Q: What surface does this minibinder cover on its target, a four-carbon acid sugar kinase family protein from Hyphomicrobiales?

A: Its two helices lie across a short strand, the neighbouring loops and parts of nearby helices. All structures and binding effects here, however plausible, are computed rather than measured.

Q: The target sequence is: MTLRLALIADDLTGALDTAVPFAMAGLETVVALDVDHLHKAIASGAEVVAVATESRAVGAETAARIVRRAAKLFRPHAPGMVFKKVDSRLKGNVGAESAAIAEVFGLSQALVSPAVPDQGRFVVSGSVTGRGVAEPIAVSPVFEGSGLAVTVEDAADDSDLDRIAGRIGLTHGRLLVGARGLGAALARQWRKTDRPAAFRPSRASLLAIGSRDPITAAQVERLRRLRPEVMIADAPAGRVPSSKTGFLPAVLRCCGEMTEDPADVAERFAKGVRRWLDDRGAETLLASGGDTALSILRGFGVGWVRPGGEVAAGMPWMTVTLPLGKNLCVVVKSGGFGNDDVLAALLPAPALRALGG

The starting binder is: GEQEVLEALAEGLKQWLASFEELAESDDPEDRAWLRQVAGQIDYLANFLIAFLAERGSTLEAFFDRFGFSEEQRQLQRDAKEVAEANR

Co-folded model of the target and the binder:
Amino acid sequence: MTLRLALIADDLTGALDTAVPFAMAGLETVVALDVDHLHKAIASGAEVVAVATESRAVGAETAARIVRRAAKLFRPHAPGMVFKKVDSRLKGNVGAESAAIAEVFGLSQALVSPAVPDQGRFVVSGSVTGRGVAEPIAVSPVFEGSGLAVTVEDAADDSDLDRIAGRIGLTHGRLLVGARGLGAALARQWRKTDRPAAFRPSRASLLAIGSRDPITAAQVERLRRLRPEVMIADAPAGRVPSSKTGFLPAVLRCCGEMTEDPADVAERFAKGVRRWLDDRGAETLLASGGDTALSILRGFGVGWVRPGGEVAAGMPWMTVTLPLGKNLCVVVKSGGFGNDDVLAALLPAPALRALGG
Amino acid sequence: GEQEVLEALAEGLKQWLASFEELAESDDPEDRAWLRQVAGQIDYLANFLIAFLAERGSTLEAFFDRFGFSEEQRQLQRDAKEVAEANR
């Protein structure tokens, strides 16, 4: 299988968000959870390989070094296109990372459009505007000093992004820089199927709520009202009940006083979640937040995943192979995404509708 | 429909009661803490059922009869209610 796209994102949620459209388009798609596992992801033979570099919060020199290592791992496989996924407000080390990728691939030009019109983020007259953007953010200055000749493409809607993607198909030799909007437009151009894989609700579901986000907390309470038979287990300071007597479907909810180191709490919680998954034959894991998902998966030795689609906007699902060859469906829920009933949607519909009456 | 909902609630309650029974036999302090949470969930589900069944002219006792709850299971439900009330 030929590598059509190498996609480099500075965090896991960005990698998933931009890779999912390609999986939904019917392309064989995988996401490496970090650079250390990228070689295994490439070896899967997928058409689209994304990597999460975890480089948003580090200094520019360190970010460039990490991203250069990722690019060097991709280079021998001659990807048809190279895509730097960026935050739509251009947070992180966008210029330094783009320069590092371009250097490895011998590219001197970049096509840039970070618009995500379905989320109210646009590029107008070369600047990012829209939801959550108090003052326009000029795109070109982000690349000053990078050595790249940058073409910034305006986009006010997905039709504009489709036209941009159509022009990419006519020319090669440029680094693509964008967000989910440009990625999705390219995926639409390459689409192989009109029937993407569907998420399949399962009673063997574990919902691991690691964050204190108020919207997610309200969604848990809604689930409790809709499905009073679902187990809800509190894990104060990340201390998940060690008993084997709990059953699925269940919610594990991190709670209690926030007096301990957040990293220690998160690791303890993830360890308890892994034990519950193993002990109860879980088919589906929901993880509230990419960091929670990453901590759980790394402890199983999982280095890469197969995205399948979204349960709802901002909630990608993917499949992983755990130790001993067992498959797990993982859903990642970012912060306040999903409607009030979204957690109940992970469970088979007949019980949900009956309780809702 | 309604029969399927009641079957799911009965199955769920039986699973909760089995968990409670096993935990009640344990001296492990972590199992004792978990027992308290399980008892609270059993009480929550029982109270939901009482209200749901009352709207339909029925009782928890009739529900237990209908779905084949043993005397032991019924006693476990009462024990769990006692534990839940003691912890409130």

How do I follow the comparisons?

A: Each mutant is made from and compared with the parent, the best design so far. The binder has 88 residues, so every residue numbered above 200 belongs to the target.

Q: What happens with Glu30 to Asp plus Gln37 to Asn?

A: Predicted affinity decreases sharply. In the second helix, Glu30 hydrogen-bonds to Ser242, and Gln37 to the backbone of Asp234. Both bonds disappear, probably because each new side chain is one carbon shorter, and Asn37 only grazes Ile232 and Ala233. Neither replacement can be blamed alone.

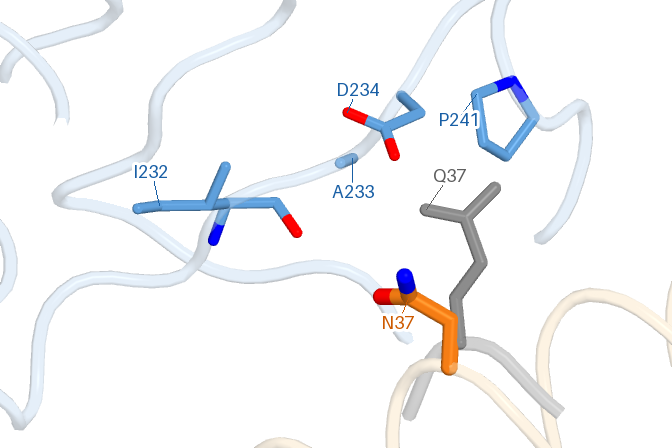
Gln37 to Asn near Ile232, Ala233 and Asp234, with the old side chain gray, the new one orange and target residues blue. Each close-up shows one of several predicted models, with close polar atoms joined by dashes; the discussion ignores those that don't recur across predictions.

Q: And Gln15 to Val with Ser19 to Leu, in the first helix?

A: This mutant is predicted to bind worse. Position 15 still meets Phe247, but leucine cannot make serine's hydrogen bond to the Thr245 backbone. The binder's Trp34 also loses its bond to Thr245, so a looser hold on this loop may be the cause.

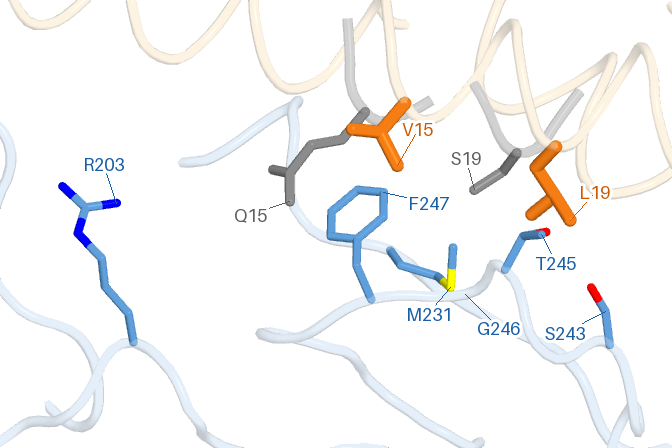
Ser19 to Leu and Gln15 to Val, with target residues Thr245 and Phe247.

Q: What about Gln37 to Glu?

A: The modelled interaction gets weaker. Glutamate has glutamine's length but lacks its hydrogen-bond donor, and the contact with Asp234 vanishes. Repulsion between the two acids may contribute.

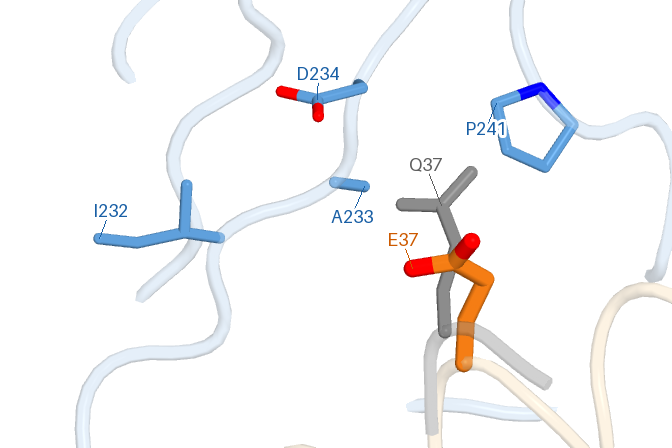
Gln37 to Glu beside the target's Ala233 and Asp234.

Q: How does Gln15 to Asn with Trp34 to Phe fare?

A: Predicted affinity increases, and this mutant becomes the parent. Asn15 stays against Phe247. Phe34 gives up tryptophan's hydrogen bond to Thr245 but occupies the same pocket, lined by Met231, Ala233, Pro241, Ser243 and Trp276, while the binder's Gln41 settles against Ile232. The smaller ring may fit more easily, though either replacement could account for the gain.

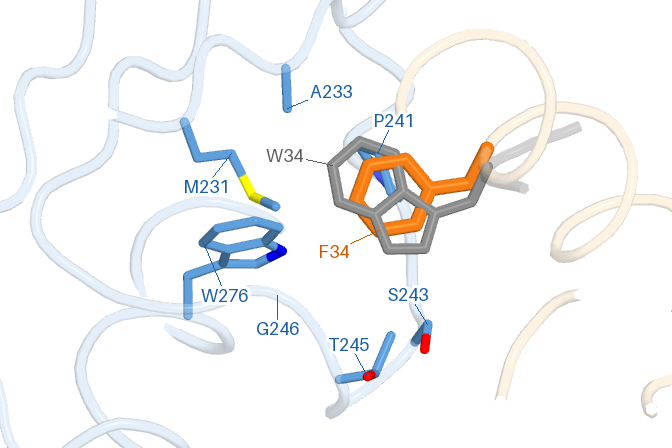
Trp34 to Phe among target residues Met231, Ala233, Pro241 and Trp276.

Q: What does Tyr44 to Asp do?

A: It is predicted to be strongly deleterious. Tyr44, in the second helix, lays its ring against Arg224 and Pro228, whereas aspartate hardly reaches Arg224. A complementary charge apparently cannot make up for the lost surface.

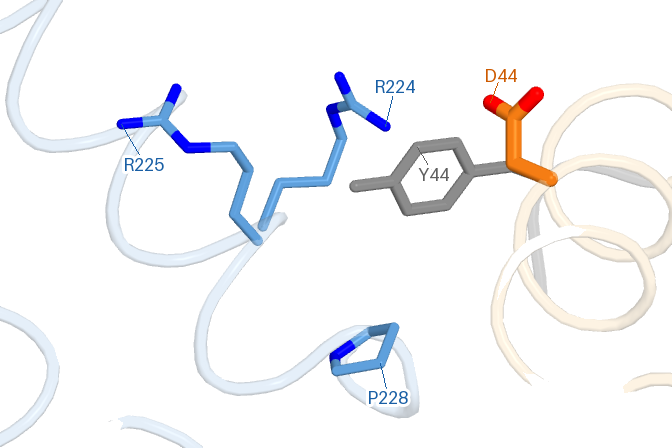
Tyr44 to Asp near the target's Arg224 and Pro228.

Q: And Ser19 to Tyr?

A: The modelled interaction gets much weaker. Tyrosine touches Met231, Ser243, Thr245 and Gly246, but serine's hydrogen bonding to Thr245 is gone. Along the same helix, Leu9 leaves Pro228 and Glu229, and Trp16 loses its bond to the Glu229 backbone. The bulky ring may be levering the helix out of place.

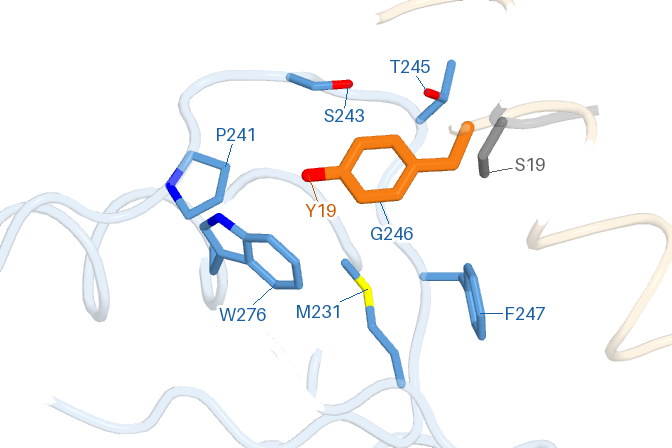
Ser19 to Tyr with target residues Met231, Ser243, Thr245 and Gly246.

Q: What comes of Phe34 to Val plus Phe52 to Val?

A: This mutant is predicted to bind far worse, and no reliable bound arrangement emerges. In the parent, Phe34 fills the pocket beside Trp276, while Phe52 has no lasting target contact. That makes position 34 the likelier cause, although Phe52 could matter to the binder's fold.

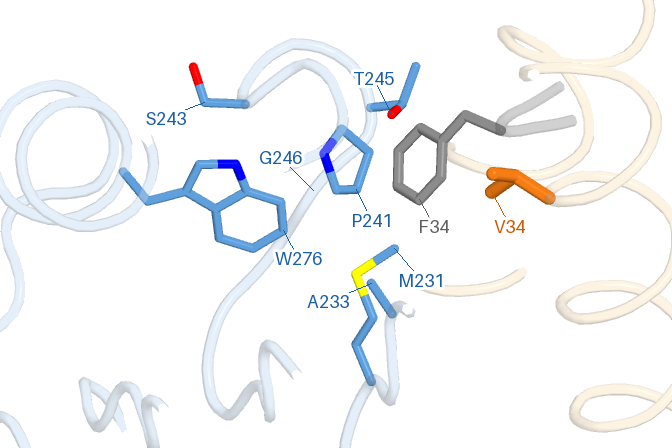
Phe34 to Val amid the target's Met231, Pro241 and Trp276.

Q: And Phe34 to Ala alone?

A: Predicted affinity decreases steeply, again without a dependable placement on the target. Removing this ring is enough by itself, presumably because a methyl group leaves the largely hydrophobic pocket empty.

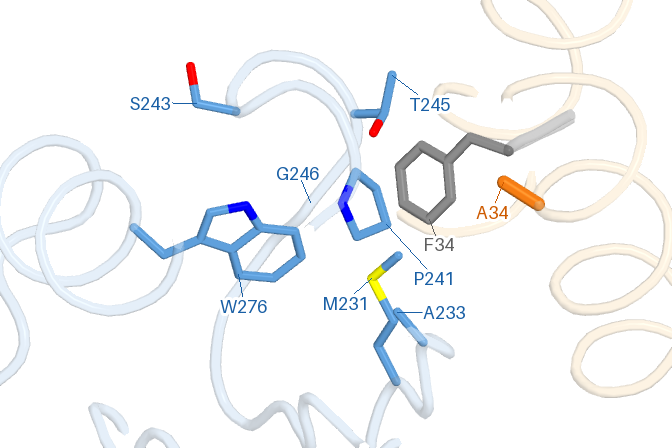
Phe34 to Ala with target residues Met231, Ala233, Pro241 and Trp276.

Q: What about Tyr44 to Trp?

A: It is predicted to bind worse. Tryptophan keeps the contact with Arg224 but loses Pro228, and Leu9 slips off Glu229. The loss is smaller than with aspartate, suggesting that an aromatic ring helps but its shape matters too.

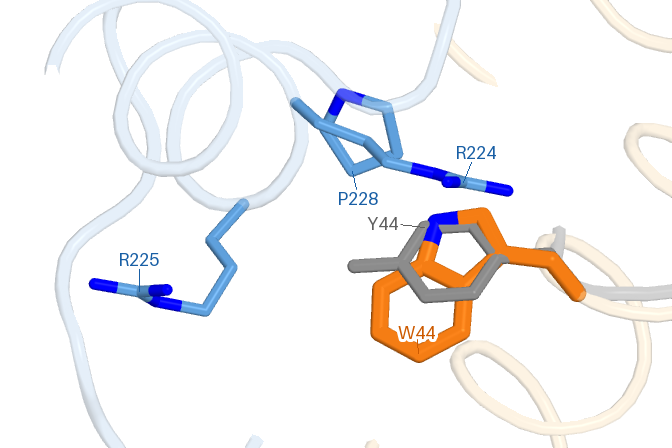
Tyr44 to Trp beside the target's Arg224 and Pro228.

Q: How does Gln41 to Asn turn out?

A: The modelled interaction gets stronger, so Asn41 is carried forward. This second-helix residue keeps its hydrogen bond to the Ile232 backbone and now rests against Met231 instead of Ile232. Gln37 gains contact with Ala233, Ser19 switches its backbone partner from Thr245 to Gly246, and Trp16 loses its bond to Glu229. The shorter amide may let the helix sit closer to the strand.

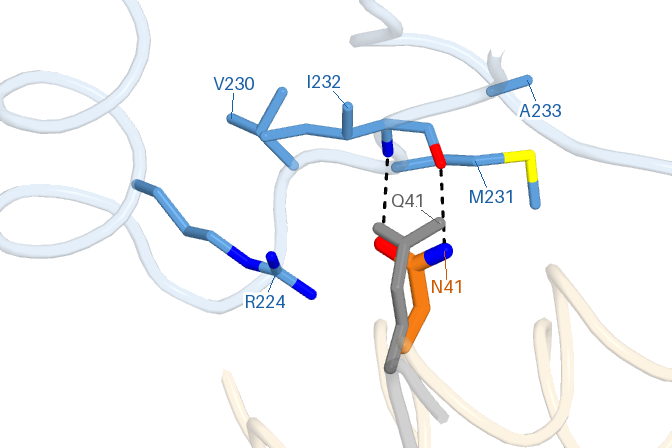
Gln41 to Asn alongside target residues Met231 and Ile232.

Q: What is the effect of Glu22 to Asp?

A: It is predicted to be neutral, and the parent stays. Glu22, in the first helix, hydrogen-bonds to Thr245, which aspartate only brushes. Either that bond is worth little, or changes elsewhere, such as Asn41 nestling against Ile232, offset it.

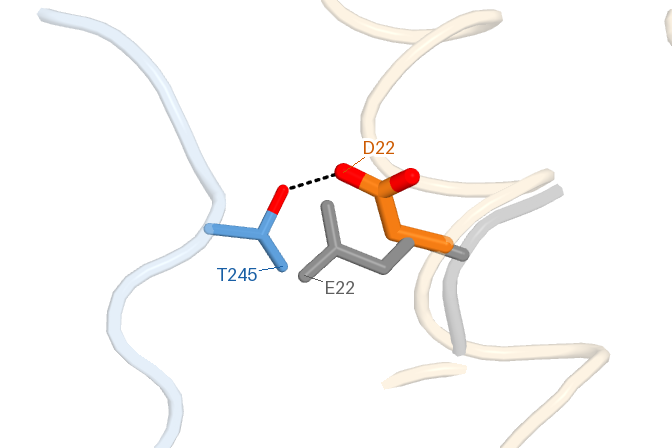
Glu22 to Asp near the target's Thr245.

Q: And Trp16 to Phe?

A: This replacement is predicted to be beneficial and joins the parent. Phenylalanine covers Glu229, Val230 and Met231, as tryptophan does. Asn41 gains packing against Ile232, while Ser19 loses hydrogen bonds to Thr245 and Gly246. Tryptophan's ring nitrogen already lacks its Glu229 partner, so it may be dispensable, but the contacts do not clearly explain the gain.

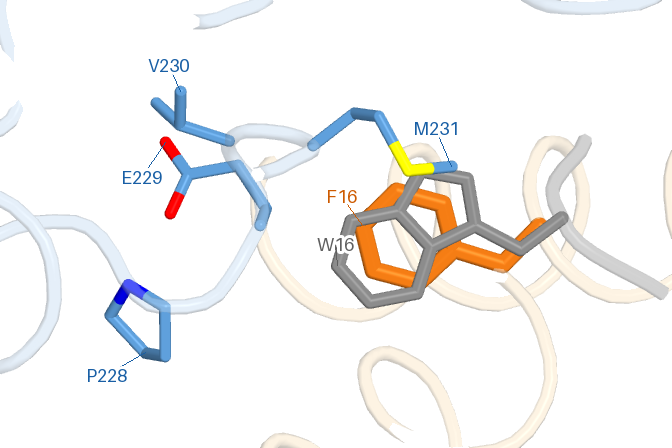
Trp16 to Phe with target residues Glu229, Val230 and Met231.

Q: What happens with Asn15 to Lys plus Asn41 to Met?

A: Predicted affinity decreases greatly, and the binder's position becomes uncertain. Methionine cannot supply Asn41's hydrogen bond to the Ile232 backbone, and lysine brings a charge to the position facing Phe247. Either or both could be responsible.

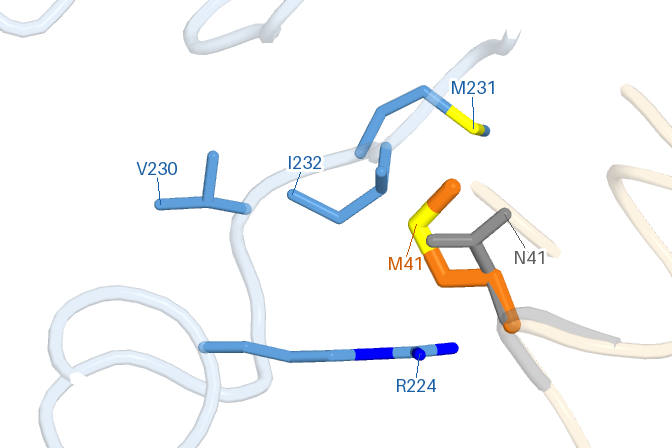
Asn41 to Met, laid onto the parent's pose, near the target's Met231 and Ile232.

Q: What about Phe16 to Arg?

A: The mutant is predicted to bind much worse. Arginine hydrogen-bonds to the backbone of Glu229 and Val230, but loses the ring's packing against Val230 and Met231. The new bonds probably cannot repay the lost hydrophobic contact and the cost of partly burying a charge.

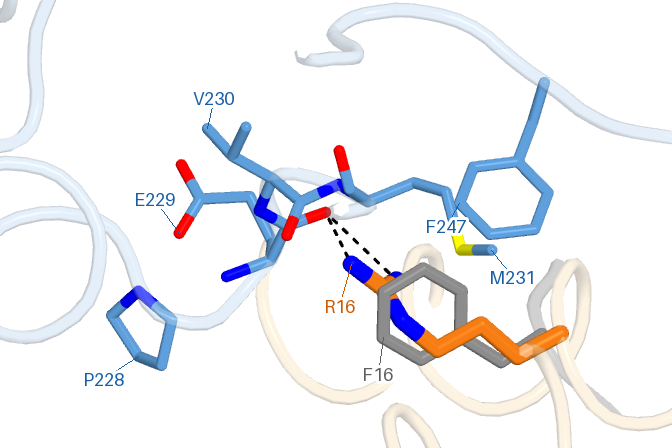
Phe16 to Arg beside target residues Glu229, Val230 and Met231.

Q: And Glu22 to Lys with Arg56 to Pro?

A: The pair is predicted to be highly deleterious, leaving no trustworthy model of the complex. Lysine reverses the charge beside Thr245. Arg56 only skims Leu355, but proline there could disrupt the second helix. Their separate effects are unknown.

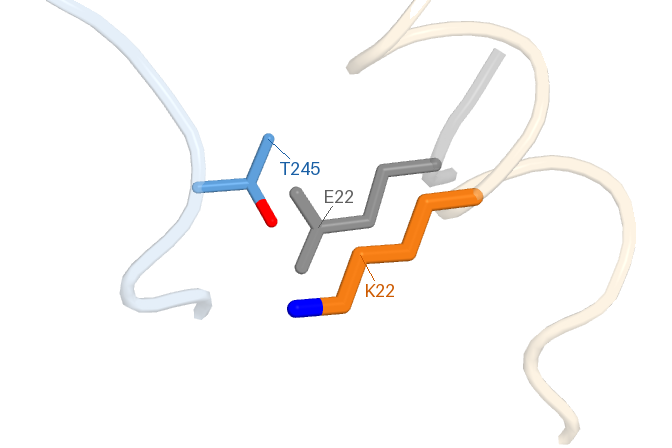
Glu22 to Lys, laid onto the parent's pose, near the target's Thr245.

Q: What does Glu4 to Pro do?

A: Predicted affinity is about unchanged, and the parent is kept. Only a faint contact with Pro350 is lost, while Ser19 regains bonds to Thr245 and Gly246. Proline is often tolerated in a helix's first turn, which may apply here.

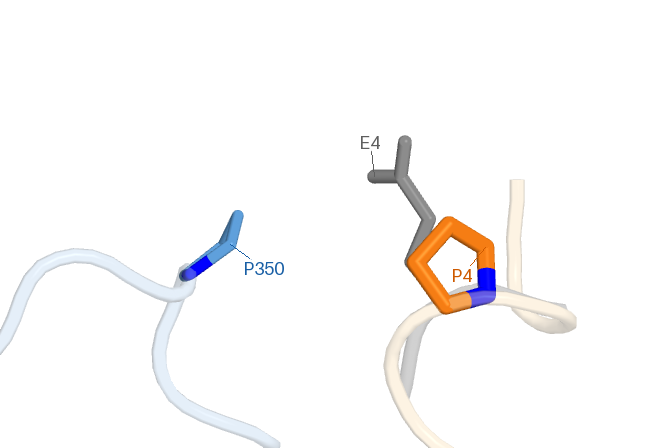
Glu4 to Pro near the target's Pro350.

Q: Which design is best overall?

A: It combines Gln15 to Asn, Trp16 to Phe, Trp34 to Phe and Gln41 to Asn, and is predicted to bind far better than the start.

Its sequence is: GEQEVLEALAEGLKNFLASFEELAESDDPEDRAFLRQVAGNIDYLANFLIAFLAERGSTLEAFFDRFGFSEEQRQLQRDAKEVAEANR

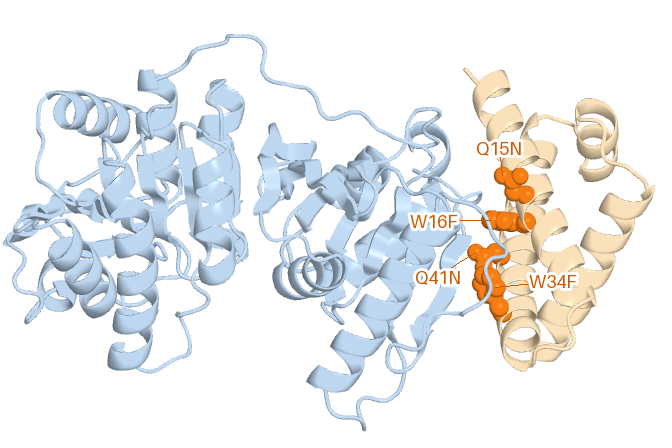
The final complex, with the target pale blue, the binder pale orange and side chains that differ from the start as orange spheres.

Q: What does this target want from a binder?

A: The predictions favor single aromatic rings at three positions: Phe16 over Glu229 to Met231, Phe34 against Pro241 and Trp276, and Tyr44 across Arg224 and Pro228. They also favor neutral amides that reach the strand's backbone, Gln37 for Asp234 and Asn41 for Ile232, and a small serine at position 19 beside the Thr245 loop. Position 22 tolerates a shorter acid and position 4 a proline, while Asn15's own contribution is unresolved.

They disfavor removing those rings, enlarging them to tryptophan (most clearly at 16 and 44), adding bulk at 19 or placing an acid at 37. Extra hydrogen bonds or contacts seem to count for little when they cost the existing fit.